# Side-chain swaps in a nanobody against a protein-tyrosine-phosphatase

The surface covered by this nanobody (VHH) consisted of a β-strand, nearby loops and one face of a helix on a protein-tyrosine-phosphatase from Auchenorrhyncha. Structures and outcomes were computed, not measured, so every verdict on binding is a prediction from a modeled interface score.

Target sequence: MTVEVDSCPQQENDLGGDNNQKKTAVSDLFSISEVAPELLLCGAAAVNEDSLKAAGGVDCVISAAPELPPPPLPPQSLIMVLRIPVLDNLSEDILTHLHRVADCINEIKCKGGRTLVHCVAGVSRSASLCLAYLIKYHNMSLRRAFQHLRSRRRCVRPNSHFFYQLIQFEREVKGKASVEMRHNPAARAIIPDVYEEEYVKTLHYQNRNIGRH

Starting nanobody: QVQLVESGGGLVQAGGSLRLSCAASGLTFRLATMAWFRRAPGKEREFVAAINTLFGETYYADSVKGRFTISRDHAKNTVSLQMNSLRPEDTAVYYCAADRTFDDRTTGRVEAYAYWGQGTRVTVSA

Predicted starting complex, target first:
Amino acid sequence: MTVEVDSCPQQENDLGGDNNQKKTAVSDLFSISEVAPELLLCGAAAVNEDSLKAAGGVDCVISAAPELPPPPLPPQSLIMVLRIPVLDNLSEDILTHLHRVADCINEIKCKGGRTLVHCVAGVSRSASLCLAYLIKYHNMSLRRAFQHLRSRRRCVRPNSHFFYQLIQFEREVKGKASVEMRHNPAARAIIPDVYEEEYVKTLHYQNRNIGRH
Amino acid sequence: QVQLVESGGGLVQAGGSLRLSCAASGLTFRLATMAWFRRAPGKEREFVAAINTLFGETYYADSVKGRFTISRDHAKNTVSLQMNSLRPEDTAVYYCAADRTFDDRTTGRVEAYAYWGQGTRVTVSA
């Protein structure tokens, strides 16, 4: 049985509602989020000398935005930069970087340092790298890590292909998965179960149409 | 700030071996990559080998694969280049290079490295 969602009034950015969340998301694009004392997360717009200094300084910047120029840090800066060549799309392999990046963050922490992880928007690539660290070194399930990360940076939303790869990573590290990929009729896609609440209004709209004669 | 000093160059016969060392001083834990380049007489600097300082991943020019080995001593912030089966074509001034940024797409490019040593000469006689 298939339900067609034709000219549904919902558009691409309907995540529980409306462009109110867009204002919040825009604010997050220019802000630096503290995921843990040793770990900061942001988009590229927030990566500059003044902002890093205001955030209390960092010893390493991990940049997952190969499409962008290097972060605009002064040449004399003592901040180490690691560039991760991952694009934000549904065919990219982020899994091969998850252990390596998590280990880097932990090594910097063990030396008393802080790391900032960024991509373009601080939503998908950099968030995925932060989740890997939380799973591996804060002993969190992927579900708990995602809830924690979203509590610190509301706009966090890895693409579903990255989320699938994070589930594989969780199995490698913890021996089991805490998040399941499920087909969602409103999304018309296989999505992680933690995203299902985003589609509650869309699904209600679709069910209203089904239930009518 | 970061200073790089090479050593270990000299004269060697073809088929022989040399080991070059590069000592880094300053805030060397903030270097993400260390590398060797060389310049033969009348030529541009060319990439030889690089190492990612946190993970030990190594990169080599095709002309030296299987003959040269780059390694790093974590305790002393020293990078070394073991050069075996040397050929006259390996004659060059060898430079240590380093940068705070690691990017595997640009590891072989001179422009990727902010810090350079003064070089050590290697001469390989026929």

Numbering is sequential along each chain and follows no antibody scheme. Both chains have an Arg100, so watch the owner.

At the start, the binder's CDR3 paired with the target strand through backbone hydrogen bonds to Val81 and Arg83. CDR1 lay against target Leu78 and Met80 and formed a salt bridge with Asp59. CDR2 reached from target Met80 and Leu82 to Arg100 and Cys104 on the helix.

Each step below was compared with the reference, meaning the best design up to that point. All swaps were in the binder.

## Step 1: Ala32→Leu and Thr101→Glu

This pair was inferior to the starting design by the score. Ala32 in CDR1 had rested on target Met80, and Thr101 in CDR3 on target Val81 and Arg83. The variant could not be placed reliably, so there were no new contacts to read, and this step alone could not assign blame to either swap.

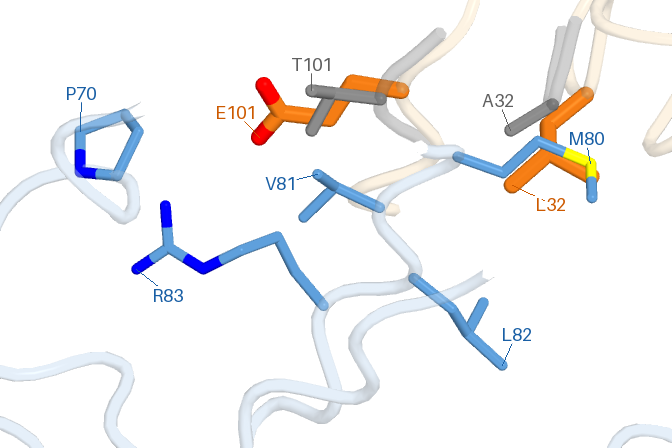
Ala32→Leu and Thr101→Glu with target Pro70 and Met80 through Arg83, showing old side chains in gray, new ones in orange and target residues in blue. The close-ups each come from a single predicted structure, whose polar contacts are dashed; the discussion ignores those that don't recur across predictions.

## Step 2: Ala32→Tyr

Tyrosine at position 32 also scored as inferior. Alanine's methyl group had touched target Met80, whereas the tyrosine variant had no dependable binding geometry. A rigid phenol ring may have been too bulky this close to the strand.

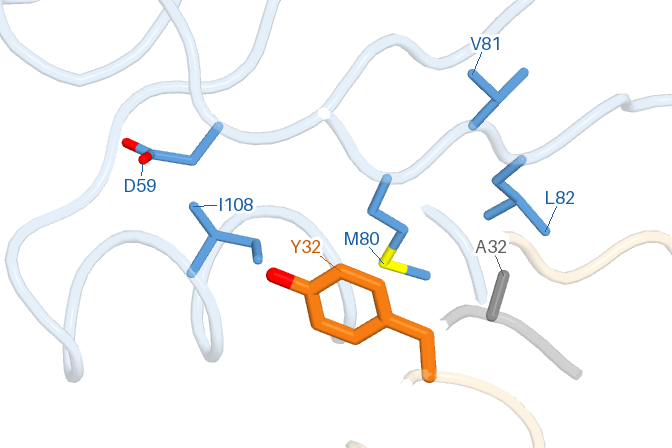
Ala32→Tyr with target Asp59, Met80, Val81, Leu82 and Ile108.

## Step 3: Phe55→Trp and Glu57→Asp

Together these CDR2 swaps were superior by the score, and both entered the reference. Phe55 had contacted target Leu82, Arg100 and Cys104; tryptophan kept Leu82 and Arg100. Aspartate preserved the salt bridge that glutamate had made to target Arg100.

The broader indole may have covered the leucine and the arginine's side chain better, and the shorter acid may have held its bridge with less flexibility. This step did not separate the two effects.

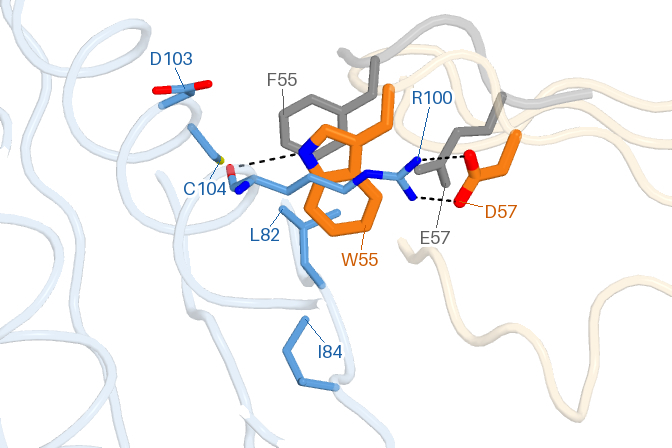
Phe55→Trp and Glu57→Asp with target Leu82, Ile84, Arg100, Asp103 and Cys104.

## Step 4: Trp55→Arg

By the score, arginine here was far inferior. Tryptophan had lain against target Leu82 and Arg100, and its replacement left no trustworthy model of the complex. A likely reason was that a flexible cation covered leucine poorly and was repelled by the target's arginine.

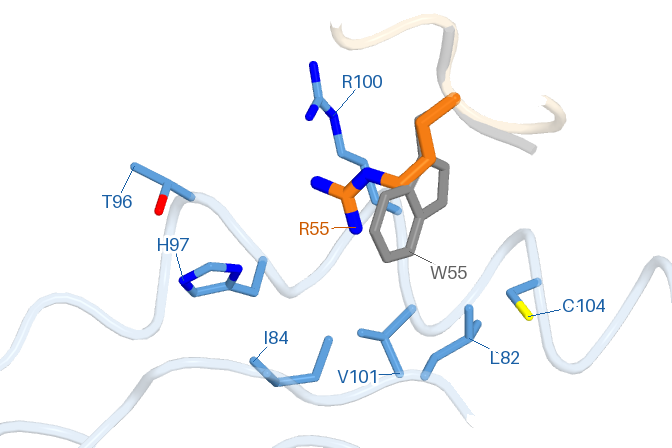
Trp55→Arg laid onto the earlier design's pose, with target residues including Leu82, Ile84, Arg100 and Cys104.

## Step 5: Thr101→Met and Arg105→Glu

The score ranked this CDR3 pair inferior to the reference. Methionine retained threonine's contact with target Val81 and also reached Pro70. Arg105 had leaned on target Pro66 and hydrogen-bonded to its backbone, while glutamate found no lasting partner. Binder Arg100 also traded its hydrogen bond to target Ser77 for packing.

Arg105 had sat near the like charge of target Arg83, but losing its hold on Pro66 may have outweighed any relief from repulsion. Methionine could equally have contributed to the decline.

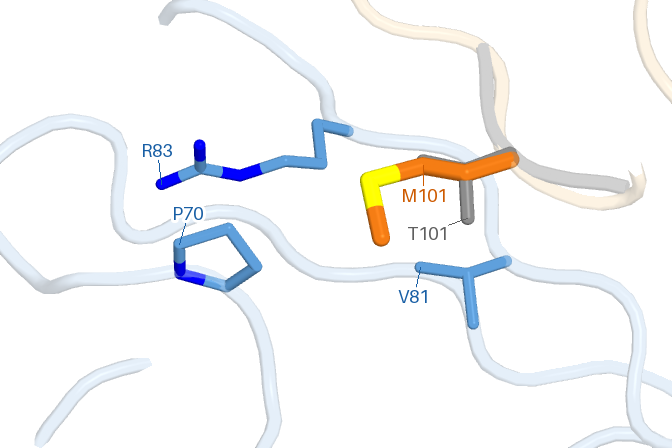
Thr101→Met with target Pro70, Val81 and Arg83.

## Step 6: Ala32→Leu

On its own, leucine proved superior by the score and was carried forward. Where alanine had reached only target Met80, leucine spanned Met80 and Leu82. Binder Phe102 also settled against Leu82, and binder Arg100 exchanged its earlier hydrogen bond to target Ser77 for packing and a bond to that residue's backbone.

Alternate side chains on a strand point the same way, so Met80 and Leu82 plausibly offered one nonpolar patch suited to leucine. This cast suspicion on Thr101→Glu in step 1, although CDR2 had changed since then.

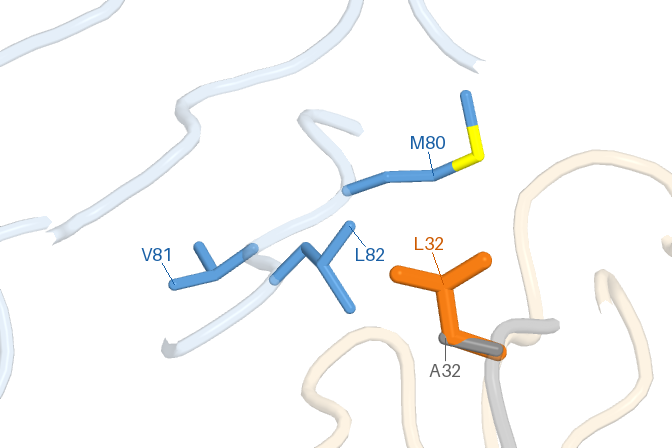
Ala32→Leu with target Met80, Val81 and Leu82.

## Step 7: Trp55→Phe and Thr101→Ile

This combination came out inferior by the score. Phenylalanine met target Leu82 and Arg100 just as tryptophan had, and isoleucine kept threonine's contact with target Val81. Binder Arg30 and Arg100 even gained hydrogen bonds to the backbones of target Leu78 and Pro75, respectively. The contacts did not explain the drop.

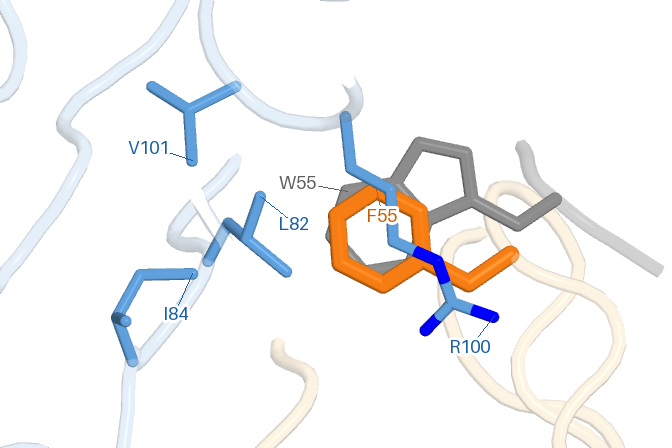
Trp55→Phe with target Leu82, Ile84, Arg100 and Val101.

## Step 8: Asn52→Tyr

Putting tyrosine at this CDR2 position gave a far inferior score. Asn52 had only grazed target Leu82, yet the variant had no convincing placement on the target. A residue with little contact does not necessarily have free space around it, and the ring may have crowded its neighbors.

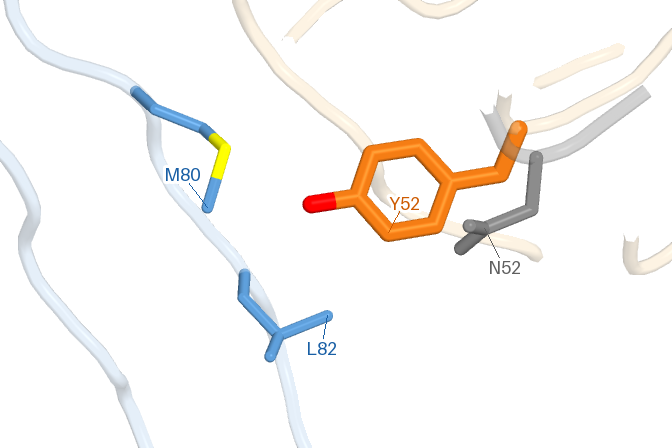
Asn52→Tyr with target Met80 and Leu82.

## Step 9: Trp55→Phe

Phenylalanine alone was far inferior by the score. Both rings contacted target Leu82 and Arg100, so the difference presumably lay in how fully the larger indole covered them. This isolated a preference for tryptophan in this background. The milder loss in step 7 hinted that Ile101 had compensated in part, though it was never tried alone.

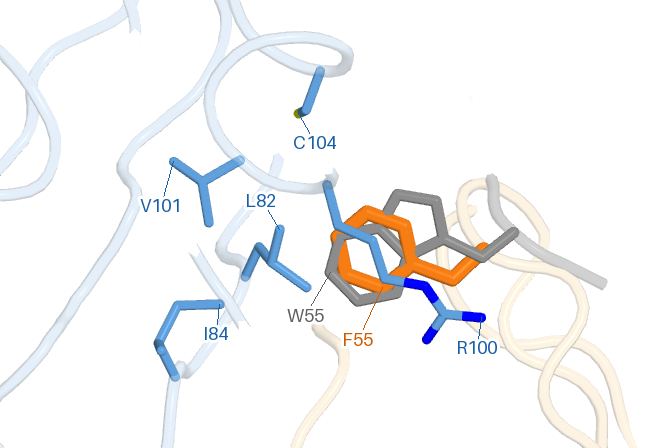
Trp55→Phe with target Leu82, Ile84, Arg100, Val101 and Cys104.

## Step 10: Asp57→Arg

Reversing this charge made the design far inferior by the score. The salt bridge to target Arg100 gave way to two positive groups close together, the most likely cause. Elsewhere, binder Arg30 gained a hydrogen bond to the target backbone at Leu78, while binder Arg100 gained one at Pro75 and lost one at Ile79.

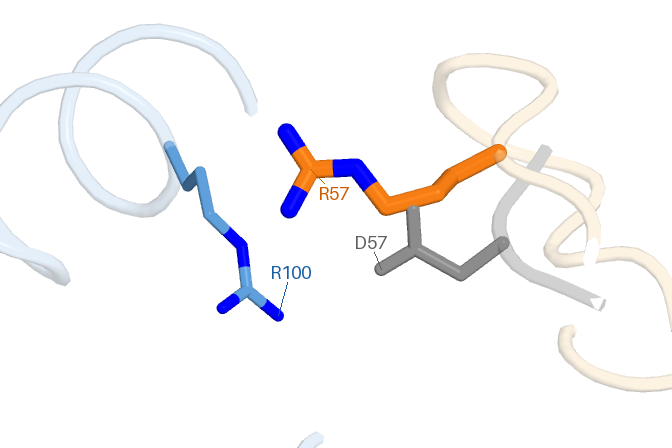
Asp57→Arg with target Arg100.

## Step 11: Leu32→Lys

Lysine scored as far inferior to leucine. The reference had covered target Met80 and Leu82 from this position, but no reliable complex emerged for the variant. Burying a charged amine against those nonpolar side chains would probably have cost too much in lost hydration.

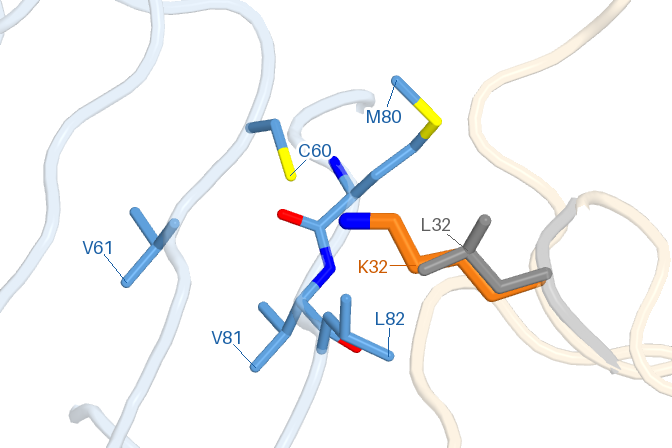
Leu32→Lys laid onto the earlier design's pose, with target Cys60, Val61, Met80, Val81 and Leu82.

## Step 12: Asp57→Pro

The proline variant was far inferior by the score. It merely brushed target Arg100, where aspartate had formed a salt bridge. Binder Arg30 gained a hydrogen bond to the backbone of target Leu78, and binder Arg100 lost its packing against target Ser77.

Taken with step 10, this suggested that the acid itself mattered, beyond simply avoiding repulsion. Proline could also have strained the CDR2 backbone.

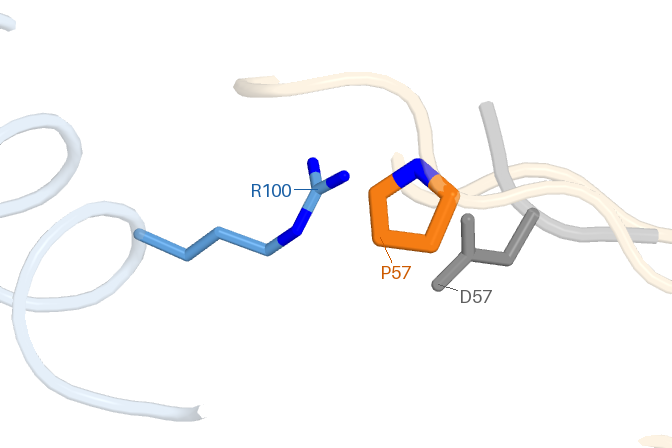
Asp57→Pro with target Arg100.

## Step 13: Thr101→Phe

The score placed phenylalanine as inferior to threonine. The ring kept target Val81 and added Pro70. Binder Asp104 gained a salt bridge to target Arg83, while binder Arg105 shifted its packing from target Pro66 to Arg83.

As in step 5, reaching Pro70 coincided with lost contact at Pro66. The rearrangement may have cost more than the new contacts returned.

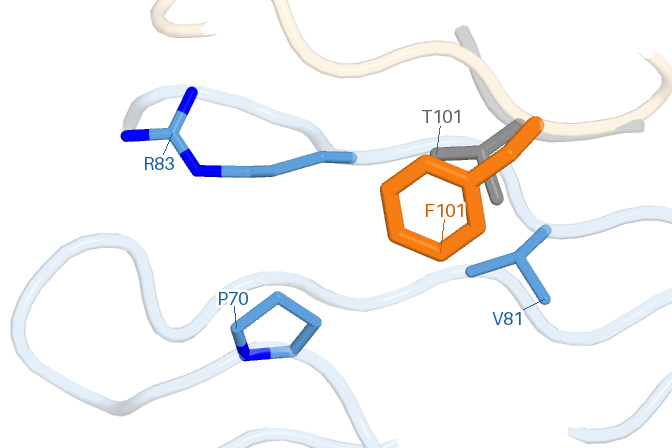
Thr101→Phe with target Pro70, Val81 and Arg83.

## Step 14: Asn52→Phe

With phenylalanine at 52, the design was far inferior by the score. Asparagine's faint touch on target Leu82 was replaced by no stable contact, and binder Leu32 came off both Met80 and Leu82. Binder Leu31 took up contact with Met80, which binder Arg30 left for a salt bridge to target Glu107, near the like charge of Lys111.

The ring seemed to have displaced CDR1, consistent with the crowding proposed for tyrosine.

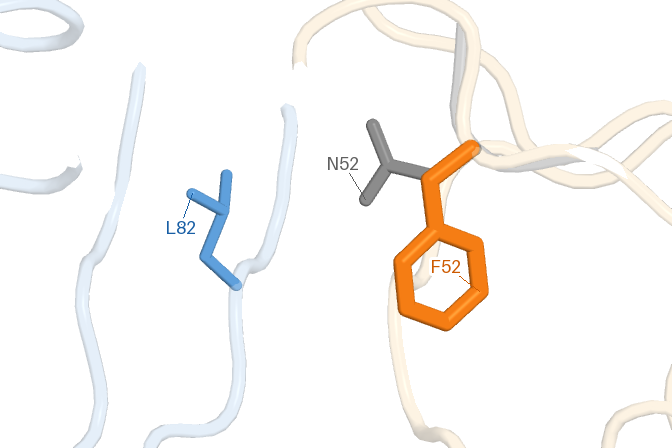
Asn52→Phe with target Leu82.

## Step 15: Asp104→Glu

Lengthening this CDR3 acid gave a superior score, and the variant became the reference. Aspartate had scarcely reached target Pro85, whereas glutamate rested against it. Binder Arg30 also gained a hydrogen bond to the backbone of target Leu78.

The extra methylene probably supplied the reach to meet the proline ring without changing the charge. The Arg30 bond was a less persuasive explanation, since inferior variants had gained it too.

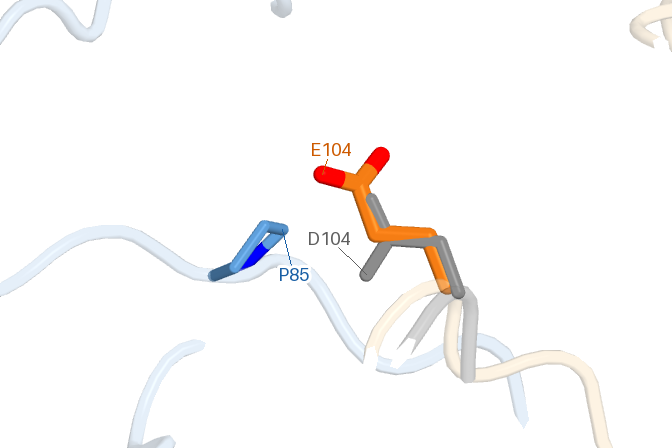
Asp104→Glu with target Pro85.

## Step 16: Leu54→Arg and Thr101→Trp

These two swaps were far inferior by the score. Leu54 had touched target Cys104, and Thr101 target Val81, but the variant's position was too uncertain to assign contacts. A cation near target Arg100, an oversized ring beside the strand, or both could have been responsible.

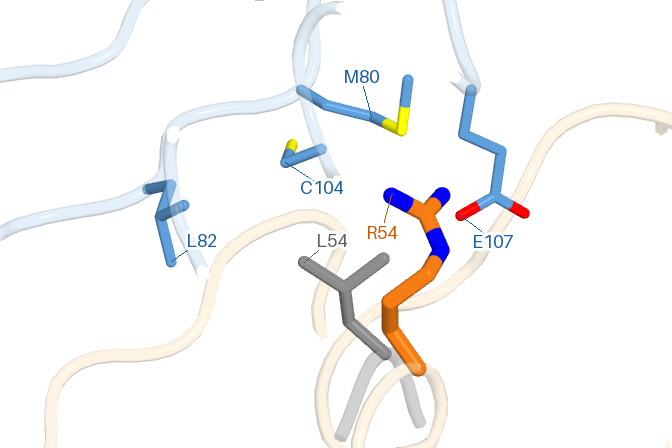
Leu54→Arg laid onto the earlier design's pose, with target Met80, Leu82, Cys104 and Glu107.

## Step 17: Leu54→Tyr and Arg105→Asp

Against the reference, this pair scored as far inferior. Leu54 had contacted target Cys104, and Arg105 had held target Pro66 by packing and a bond to its backbone. No credible arrangement was found for the variant. Aspartate could not have donated that hydrogen bond, and tyrosine may have crowded the helix, but neither swap was tested separately.

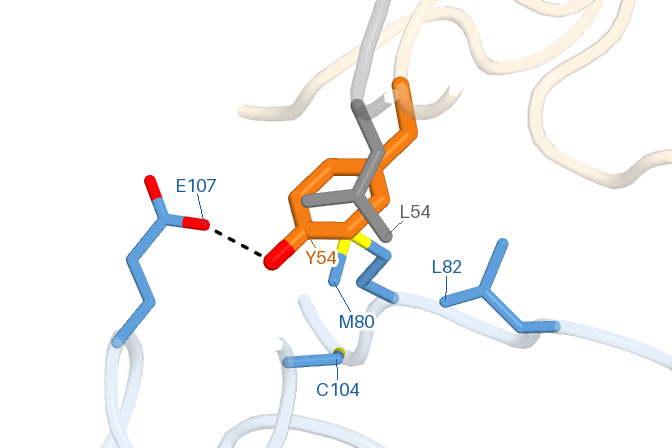
Leu54→Tyr with target Met80, Leu82, Cys104 and Glu107.

## The overall best design

The reference from step 15 ranked highest and was far superior to the start by the score. It carried Ala32→Leu, Phe55→Trp, Glu57→Asp and Asp104→Glu, and its interface was predicted with confidence.

Final nanobody: QVQLVESGGGLVQAGGSLRLSCAASGLTFRLLTMAWFRRAPGKEREFVAAINTLWGDTYYADSVKGRFTISRDHAKNTVSLQMNSLRPEDTAVYYCAADRTFDERTTGRVEAYAYWGQGTRVTVSA

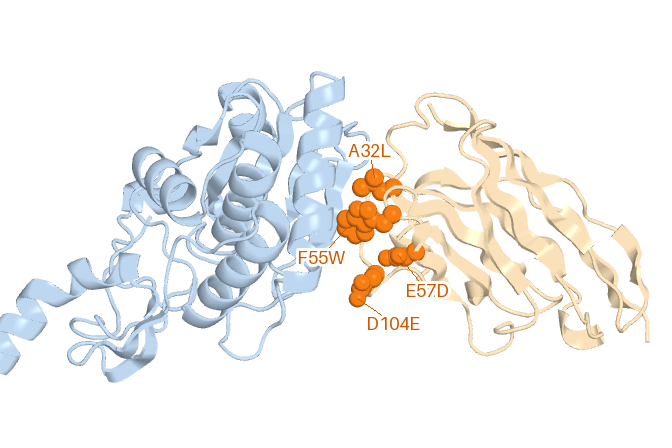
The whole final complex, with the target in pale blue, the binder in pale orange and side chains that differ from the start as orange spheres.

## What this target wants from a binder

The predictions favored fitted nonpolar cover over target Met80 and Leu82: leucine at binder position 32 and tryptophan at 55. Target Arg100 was best served by that broad ring together with an acid at 57. Binder Leu54 covered target Cys104, while binder Leu27 and Arg30 lay on target Leu78, with Arg30 also bridging to Asp59.

In CDR3, the favored design paired the backbones of binder Arg100 and Phe102 with the target strand and kept a salt bridge from binder Asp103 to target Arg83. Those positions were never varied, so their side-chain preferences remained untested. Around them, the predictions favored compact Thr101 on target Val81, the longer acid Glu104 on target Pro85, and Arg105 on target Pro66.

The models disfavored aromatic rings at 52, tyrosine or lysine at 32, phenylalanine or arginine at 55, arginine or proline at 57, and phenylalanine at 101. Larger residues at 54 and acids at 105 also looked unpromising, though that evidence came only from paired swaps.